The target is a peptidase C39 family protein from Chloroflexota.

Target sequence: MPTWLPVPHLKQLADGYCLPACVQMVLAFWGIKQGQTEIARQLQTIPGAGTPGSRLRLLASSTLNVTYQEAELVDLQAALAAGVPPIVLVHTAELPYWQMSFAHAVVLVGLDAETAVLHDPAWDTAAVRVPLSDFLLAWDEMVNLCALIQKK

Starting minibinder sequence: MKFRQTLELKDGERIEVSSDNYTVSLEILSPRTAILTFRRKKTGKTKRYRVDLPEDKPIRGKANDAQVLILMARVAKGKAKLTKIKN

Structure prediction before any mutation:
């Protein structure tokens, strides 16, 4: 059975807002309500062009711990087991439900031996299931970059 | 680790491998070349295959279960070439 975290699914407001939307979902999971536009401002998001993942560190504060670094599958497993939903960068060409090829961000909400469960902010439907091998390849194409956001 | 794949070899032969019937190990020879070894659980017999990757998509990281899954996905998607190794 996959470990499944009850992260609210929230859709990105526009093209280029995948990262602010992922942040919004994770903050909502922690009980923090913050608008996607405000998050985009904090991240210095360029509408239509997106946000470099390294800008997630700008969210760190006296109340939020933020890490953004390369990780391994075991780190994702550990984060989910600890109740922390990772934000991961993926190349959409390797995900079976995408037809386009670009750098993207999703929230990992579940993981087991065969499947990754993603909240993709570009889609209306929550909890998209993909083969673990496809997820790992998509993540590898983005150098296994992963962010963890937690309340202090 | 769980897997179930139909992999096409460079010569067009197809193989079916699954974690129900096989264990798999990986040896990385270079950033563009690796060896996948499938050991049949019932008999202990092995089949070895060379994986060749394009120049712009080298193997990153170590020879672990995640890398095995990534390499098999690349082969299944036609983004890496799989060649049988003769004994």
């Amino acid at each position: 059975m996959p470990t499944w975290l009850p992260v609210p699914h929230l859709k990105q407001l526009a093209d280029g807002y995948c990262l602010p939307a992922c942040v919004q979902m994770v903050l909502a999971f922690w009980g923090i309500k913050q608008g996607q536009t405000e998050i985009a401002r904090q991240l210095q998001t360029i509408p239509g062009a997106g946000t470099p993942g390294s800008r997630l560190r700008l969210l760190a504060s006296s109340t939020l711990n933020v890490t953004y670094q390369e990780a391994e599958l075991v780190d994702l497993q550990a984060a989910l087991a600890a109740g922390v939903p990772p934000i991961v960068l993926v190349h959409t060409a390797e995900l079976p439900y995408w037809q386009m090829s670009f750098a993207h961000a999703v929230v990992l909400v579940g993981l087991d031996a065969e499947t990754a469960v993603l909240h993709d902010p570009a889609w209306d439907t929550a909890a998209v299931r993909v083969p673990l091998s496809d997820f790992l390849l998509a993540w590898d194409e983005m150098v296994n970059l992963c962010a963890l956001i937690q309340k202090k | 680790m769980k897997f179930r794949q139909t992999l096409e070899l460079k010569d067009g032969e197809r193989i079916e491998v699954s974690s129900d019937n096989y264990t798999v190990s990986l040896e990385i020879l270079s950033p563009r070349t690796a060896i996948l070894t499938f050991r049949r659980k019932k008999t202990g017999k092995t089949k070895r295959y060379r994986v060749d990757l394009p120049e712009d998509k080298p193997i990153r990281g170590k020879a672990n279960d995640a890398q095995v899954l990534i390499l098999m996905a690349r082969v299944a998607k036609g983004k890496a070439k799989l060649t049988k190794i003769k004994n």

All structures and binding effects described here are computed predictions, and none has been measured.

## Mutant 1: K2F+K57H+K77Y

The predicted effect of K2F+K57H+K77Y on binding is strongly detrimental. In the starting binder, Lys2 rests against target Ala113 and Glu114, Lys57 forms a salt bridge with target Glu141, and Lys77 pairs with target Glu94 and Asp134. The mutant cannot be placed reliably on the target. Removing positive charge opposite these acids is a plausible cause, and the starting design remains the current lead.

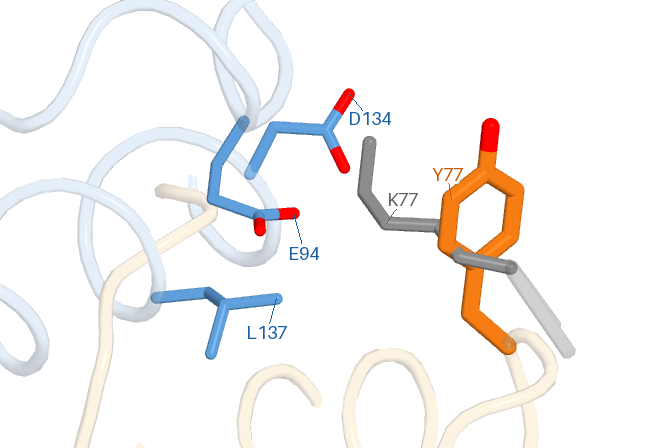
K77Y overlaid on the earlier pose, with the old side chain gray, the new one orange, and target Glu94, Asp134 and Leu137 blue. Only one of the repeated predictions is pictured each time, with dashes for its possible hydrogen bonds; the description keeps to bonds found in a majority of the models.

## Mutant 2: K57R+A66L+I70L

The binder bearing K57R+A66L+I70L is predicted to fall far short of the current lead. On the binder's helix, Ala66 touches target Leu73, while Ile70 sits against target Leu136, Leu137 and Asp140. No dependable bound structure emerges for the mutant. Since K57R preserves charge, extra bulk at 66 or altered branching at 70 may be the problem.

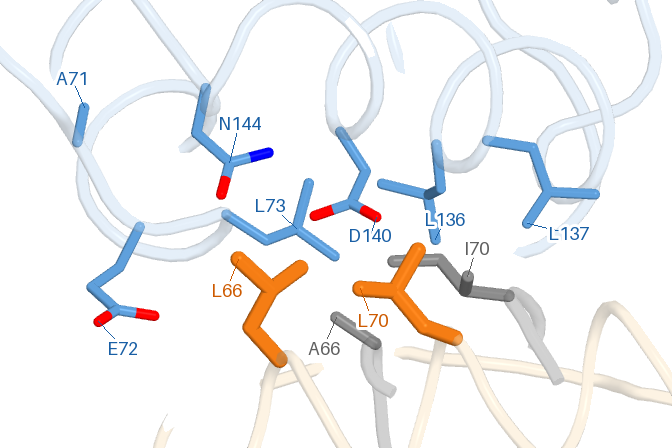
I70L and A66L near target Leu73, Leu136, Leu137 and Asp140.

## Mutant 3: Q5F

When Q5F is introduced into the current lead, predicted binding improves greatly. Position 5, on the binder's first strand, only grazes target Ser133 as either glutamine or phenylalanine. Elsewhere, binder Lys2 gains a salt bridge to target Glu114, but the contacts do not readily explain so large a gain. Q5F is carried forward.

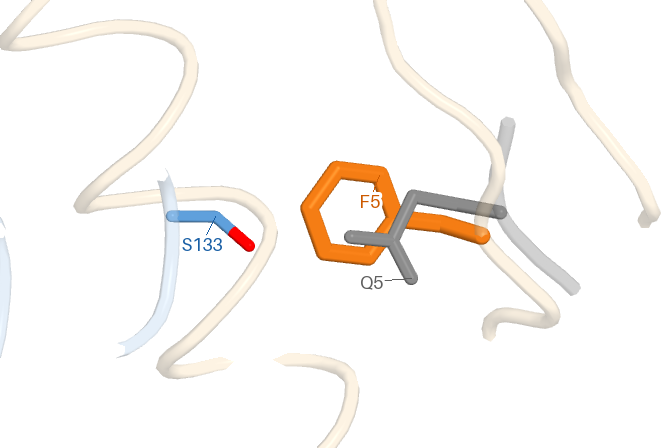
Q5F beside target Ser133.

## Mutant 4: F5L+A73T+K77N

Judged against the current lead, F5L+A73T+K77N confers greatly diminished predicted binding. Binder Ala73 lies against target Ser133, and Lys77 reaches target Glu94 and Asp134; the mutant's placement is uncertain. Asparagine cannot replace those salt bridges, and beta-branched threonine is less suited to a helix than alanine. Either could contribute, as could the loss of binder Phe5.

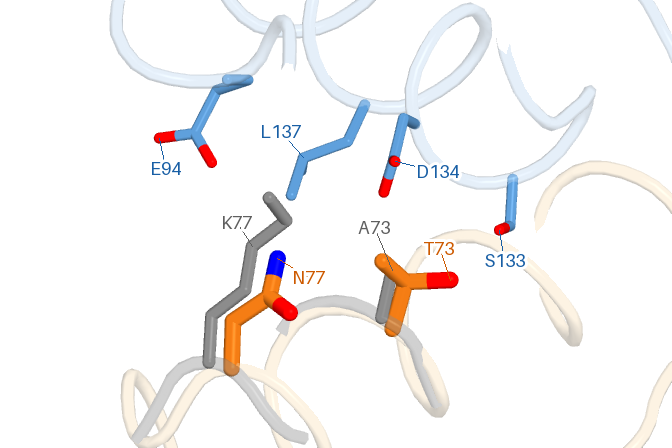
K77N and A73T with target Glu94, Ser133, Asp134 and Leu137.

## Mutant 5: F5H+L69I+K79L

For F5H+L69I+K79L, the computed effect is strongly unfavorable for binding. Binder Leu69 nestles against target Leu132, Ser133 and Leu136, and binder Lys79 pairs with target Glu94. The mutations reshape the former side chain, neutralize the latter and make position 5 more polar. Without a trustworthy complex, the cause remains open.

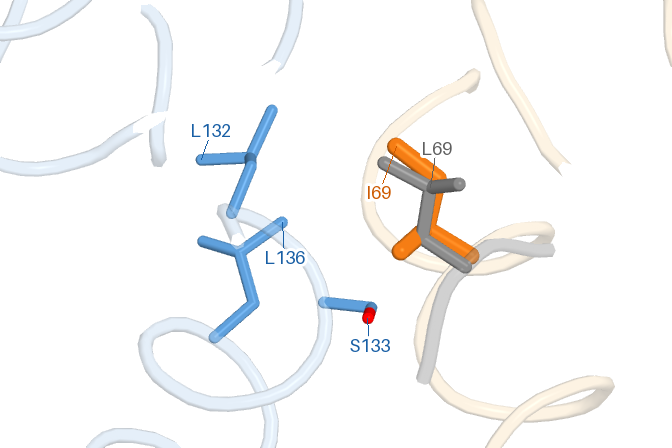
L69I next to target Leu132, Ser133 and Leu136.

## Mutant 6: R60Y

The modelled effect of R60Y on binding is severely detrimental. From a binder loop, Arg60 forms a salt bridge with target Asp140, touches Val143 and hydrogen-bonds to Asn144. Tyrosine finds no lasting partner. The binder shifts, losing the packing of its Lys57 against target Glu141 and its Ile70 against target Leu137. This suggests that the long, charged arginine helps position the binder.

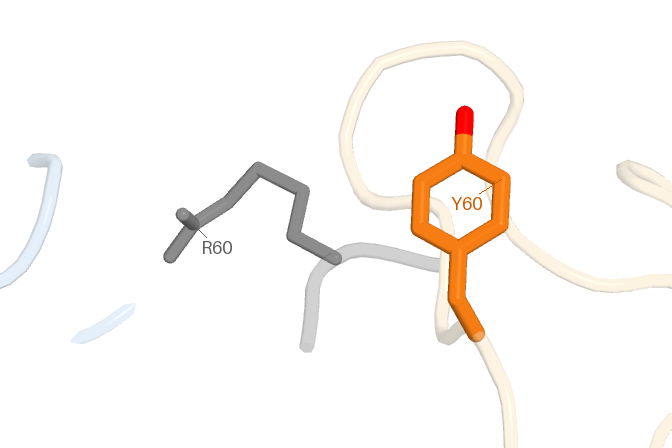
R60Y, with the old binder superimposed on the new pose and no target residue near enough to draw.

## Mutant 7: F5N+L69I+K77Y

The binder bearing F5N+L69I+K77Y is expected to underperform the current lead by a wide margin. It gives up Phe5, changes the shape facing target Leu132 and Leu136, and removes the charge that pairs with target Glu94 and Asp134. Its own contacts cannot be assigned with confidence. L69I and K77Y recur here, but again in combination, so neither can be blamed individually.

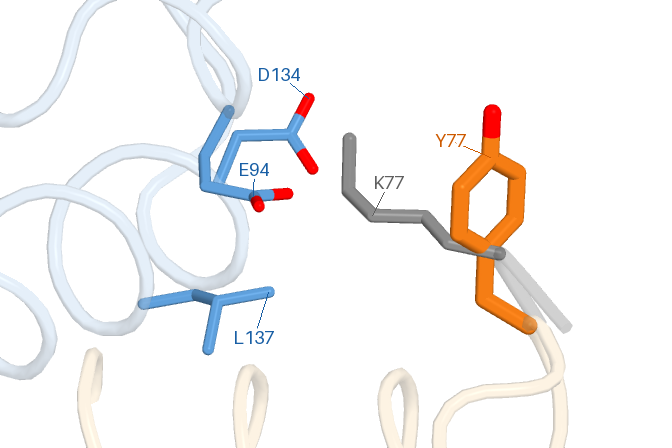
K77Y overlaid on the earlier pose, near target Glu94, Asp134 and Leu137.

## Mutant 8: L69H+I70L+K79R

When L69H+I70L+K79R is introduced, predicted binding declines sharply. Binder Leu70 and Arg79 keep their predecessors' partners, but His69 loses target Leu132 while retaining Ser133 and Leu136. A polar ring may suit this leucine patch poorly. Other contacts also change: binder Ala73 trades target Ser133 for Leu137, binder Lys57 loses its packing against target Glu141, and binder Lys77 loses its hydrogen bond to the target's Glu94 backbone.

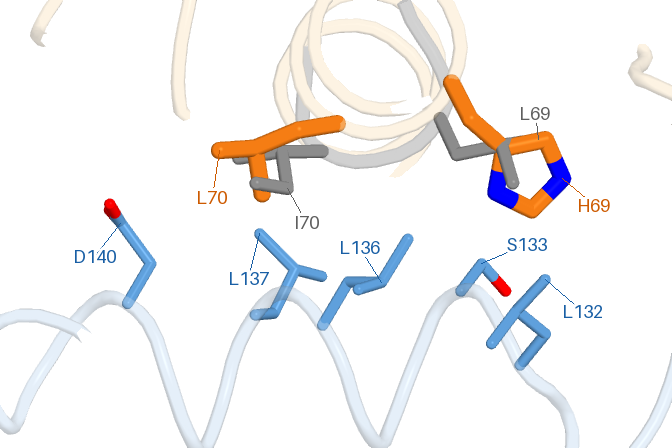
I70L and L69H facing target Leu132, Ser133, Leu136, Leu137 and Asp140.

## Mutant 9: R60T+A73P+K79R

Relative to the current lead, R60T+A73P+K79R confers much weaker predicted binding. No credible bound arrangement is found. Threonine lacks the reach and charge with which binder Arg60 engages target Asp140. Proline, having no backbone amide hydrogen, may also distort the binder's helix where it meets target Ser133.

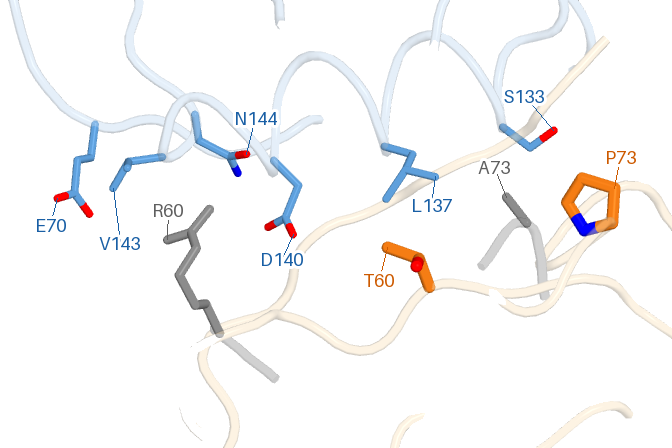
R60T and A73P overlaid on the earlier pose, with target Ser133, Asp140, Val143 and Asn144.

## Mutant 10: L26I+P58K+A73Q

For L26I+P58K+A73Q, the predicted effect is favorable for binding. Where binder Ala73 simply touches target Ser133, Gln73 hydrogen-bonds to target Ser133 and Asp134 and lies against both, as well as Leu137. Binder positions 26, in a strand, and 58, in a loop, make no persistent target contact before or after.

Elsewhere, binder Lys62 now meets target Glu72, and binder Arg74 gains a salt bridge to target Glu141. In exchange, the binder loses Lys57's packing against target Glu141, Leu69's contact with target Ser133 and Lys77's hydrogen bond to the target's Glu94 backbone. Glutamine's reach and polar amide offer a plausible explanation, although the accompanying mutations may contribute. All three join Q5F in the current lead.

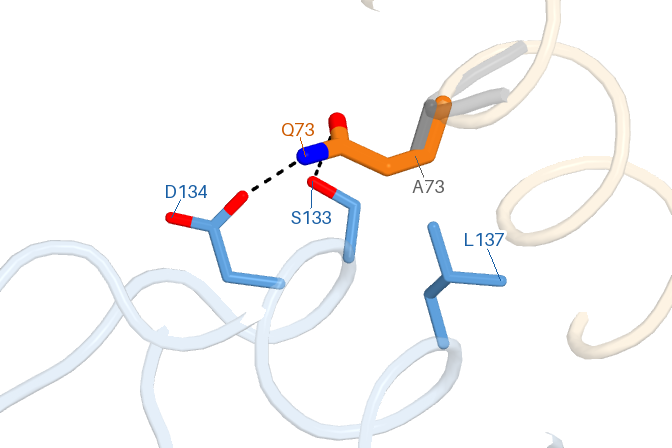
A73Q among target Ser133, Asp134 and Leu137.

## Mutant 11: F5W

The computed effect of F5W on binding is detrimental. Binder Phe5 brushes target Ser133, whereas Trp5 has no consistent contact with the target. The larger ring may fit less well, but such a marginal contact explains little.

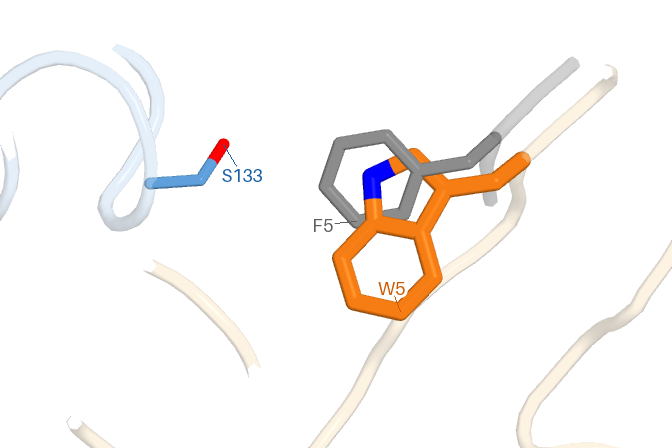
F5W near target Ser133.

## Mutant 12: K58V+V68A+Q73A

The binder bearing K58V+V68A+Q73A is predicted to perform far worse than the current lead. Returning to alanine removes the amide that bonds to target Ser133 and Asp134, and the binder no longer docks convincingly. This fits a role for its Gln73, although positions 58 and 68, which lack stable target contacts in the current lead, could act through the fold.

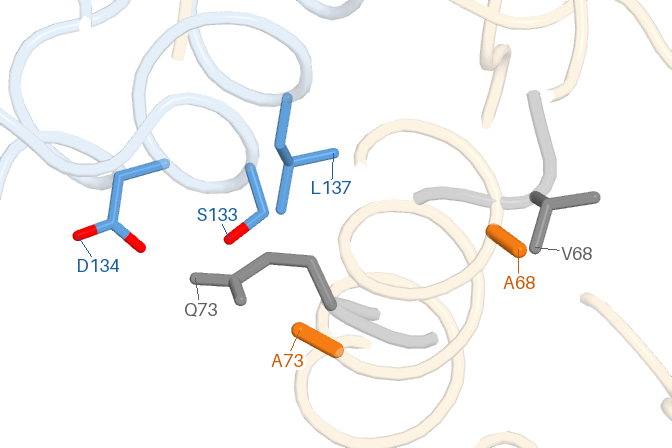
Q73A and V68A overlaid on the earlier pose, with target Ser133, Asp134 and Leu137.

## Mutant 13: K62E+N64F+I70N

When K62E+N64F+I70N enters the current lead, modelled binding drops steeply. Binder Lys62 touches target Glu72, which binder Asn64 also skims, while binder Ile70 meets target Leu136 and Asp140. The mutant's orientation is unresolved. Charge repulsion at 62 and a polar amide facing leucine at 70 are both reasonable suspects.

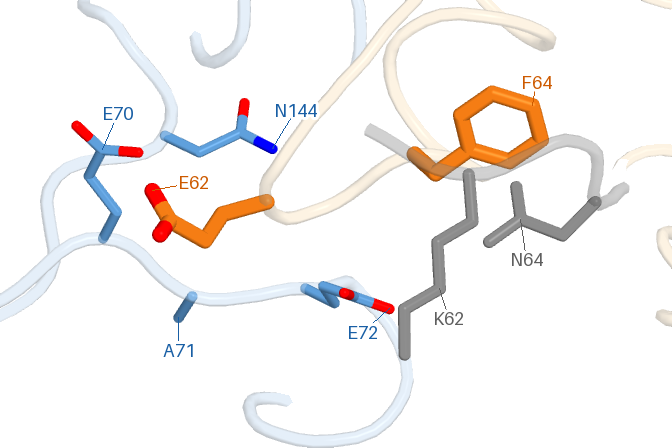
K62E and N64F overlaid on the earlier pose, near target Glu70, Ala71, Glu72 and Asn144.

## Mutant 14: R60K+Q73R+K77E

Judged against the current lead, R60K+Q73R+K77E confers far poorer predicted binding. The mutations shorten the side chain beside target Val143, replace the amide bonded to target Ser133 and Asp134, and reverse the charge facing target Glu94. That reversal is likely to be repulsive, but there is no reliable complex to confirm it.

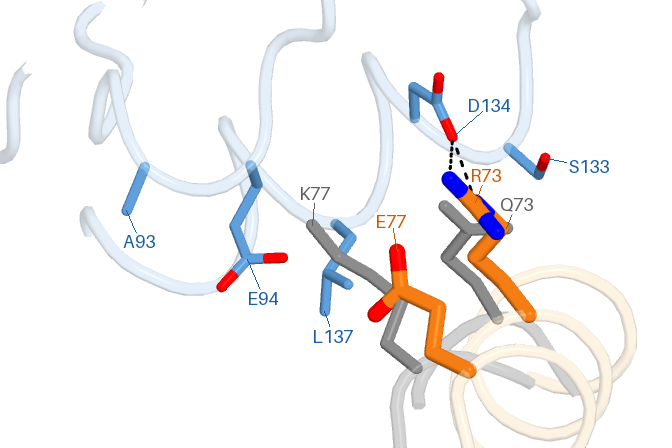
Q73R and K77E with target Glu94, Ser133, Asp134 and Leu137.

## Mutant 15: K2R

For K2R, the predicted effect is about neutral for binding. Binder Lys2 touches target Glu114; arginine keeps this contact, adds a salt bridge to it and reaches target Ala113. An ion pair near the chain's end may be too exposed to add much. The current lead keeps Lys2.

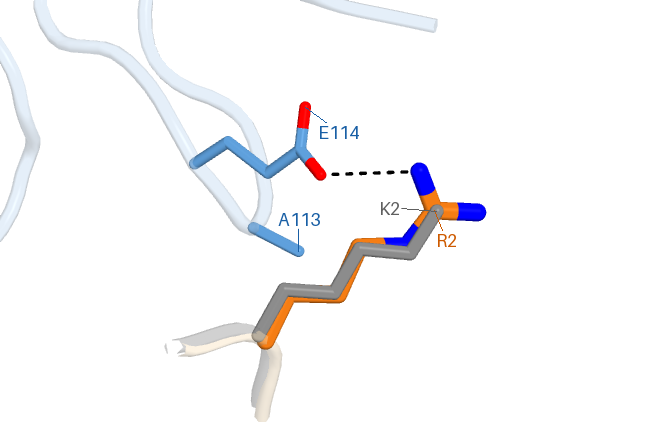
K2R beside target Ala113 and Glu114.

## Mutant 16: I70M

The expected effect of I70M on binding is strongly detrimental. Methionine retains isoleucine's contacts with target Leu136 and Asp140 and adds Leu137. Binder Arg60 and Lys77 gain hydrogen bonds to the target backbone, and Lys77 pairs with target Asp134, but binder Gln73 loses its hydrogen bond to target Ser133. That loss, or the cost of ordering a flexible methionine, may matter, though the contacts alone do not explain the size of the decline.

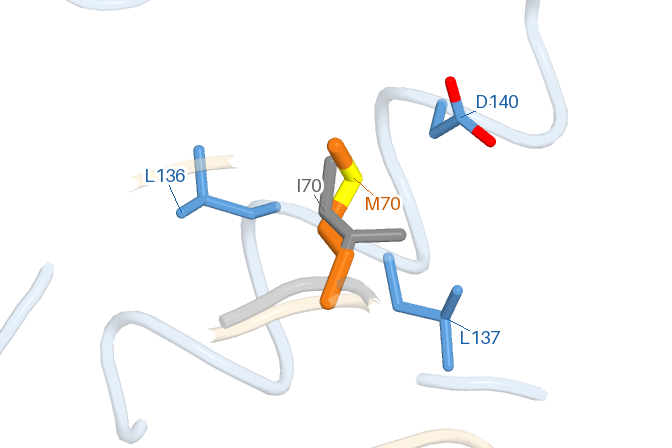
I70M against target Leu136, Leu137 and Asp140.

## Mutant 17: Q73I

The binder bearing Q73I is predicted to trail far behind the current lead. Isoleucine's side chain cannot hydrogen-bond to target Ser133 or Asp134, and the mutant has no well-defined position on the target. This single mutation shows that binder position 73 matters, probably because those polar partners suit an amide better than a branched hydrocarbon.

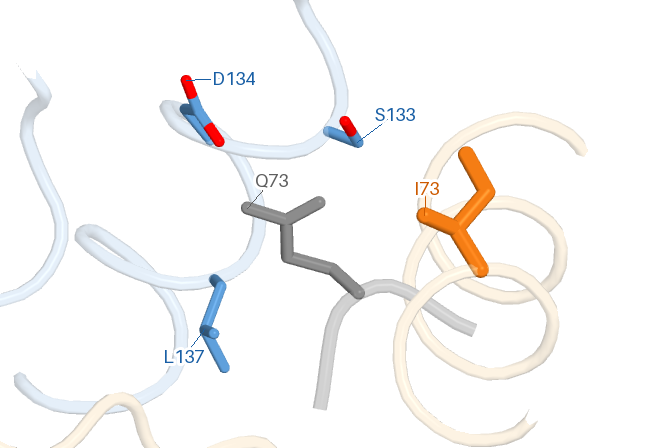
Q73I overlaid on the earlier pose, beside target Ser133, Asp134 and Leu137.

## Mutant 18: R60M

When R60M is introduced, predicted binding declines. In the current lead, Arg60 leans on target Val143, whereas methionine touches target Asp140 instead. As with tyrosine earlier, losing positive charge near this acidic part of the target may be the cost.

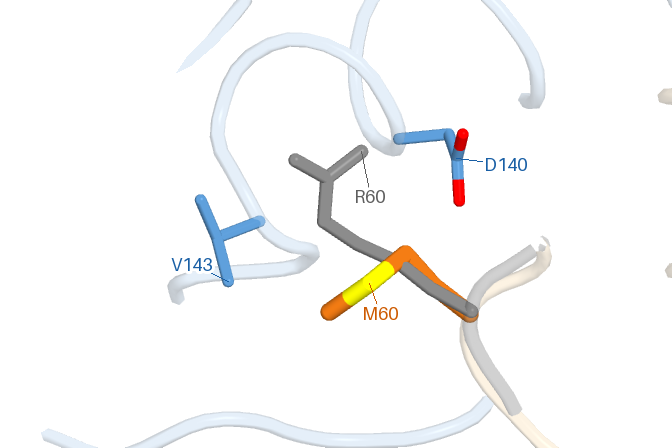
R60M with target Asp140 and Val143.

## Mutant 19: K2A+R60Y+K62L

Compared with the current lead, K2A+R60Y+K62L confers greatly reduced predicted binding. Binder Ala2 still touches target Glu114 and binder Tyr60 still meets target Val143, but Leu62 loses the contact with target Glu72. Each mutation removes a positive charge, so weaker attraction to the target's acids is a likely contributor.

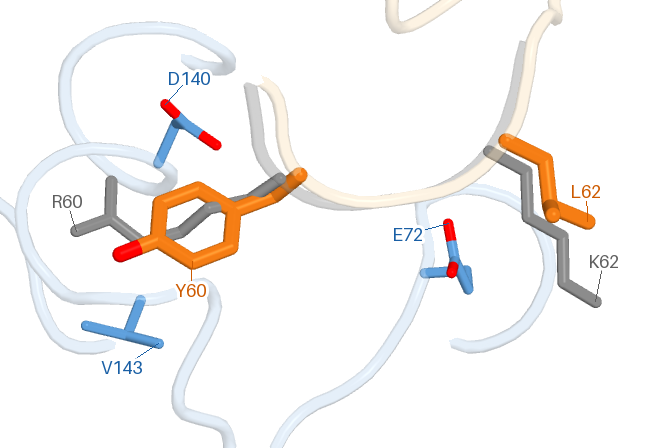
R60Y and K62L near target Glu72, Asp140 and Val143.

## The final design and what the target wants

The best design overall is mutant 10, which carries Q5F+L26I+P58K+A73Q and is predicted to bind far better than the start, with a confidently modelled interface.

Final sequence: MKFRFTLELKDGERIEVSSDNYTVSIEILSPRTAILTFRRKKTGKTKRYRVDLPEDKKIRGKANDAQVLILMQRVAKGKAKLTKIKN

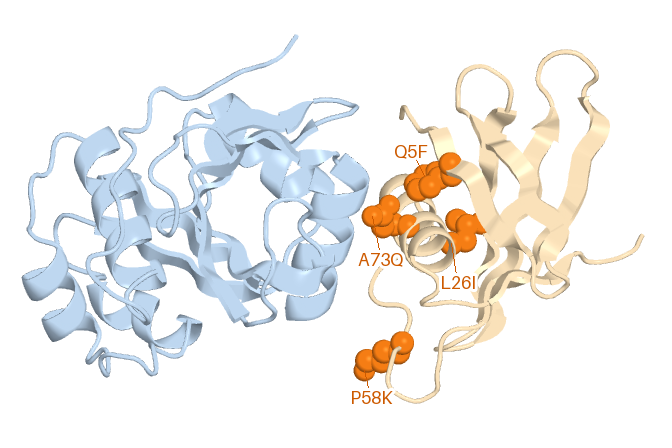
The final complex, with the target pale blue, the binder pale orange and the side chains of Q5F+L26I+P58K+A73Q as orange spheres.

The predictions favor a binder helix that presents aliphatic side chains to the target's leucines: Ala66 to target Leu73, Leu69 to target Leu132 and Leu136, and Ile70 to target Leu136. Beside them, they favor glutamine at 73, hydrogen-bonded to target Ser133 and Asp134. Phenylalanine is preferred to glutamine or tryptophan at binder position 5, for reasons the contacts leave unclear.

Around this core, the predictions favor positive charge. Binder Lys57 and Arg74 pair with target Glu141, Arg74 also with target Asp140, and binder Lys77 and Lys79 with target Glu94. Binder Arg60 and Lys62 lie against target Val143 and Glu72 respectively, and position 2 accepts lysine or arginine.

The clearest things to avoid, each predicted to weaken binding on its own, are tyrosine or methionine at binder position 60, methionine at 70, isoleucine at 73 and tryptophan at 5. Combined mutations also argue, less directly, against removing or reversing the surrounding positive charges, placing polar residues at 69 or 70, and putting proline in the helix.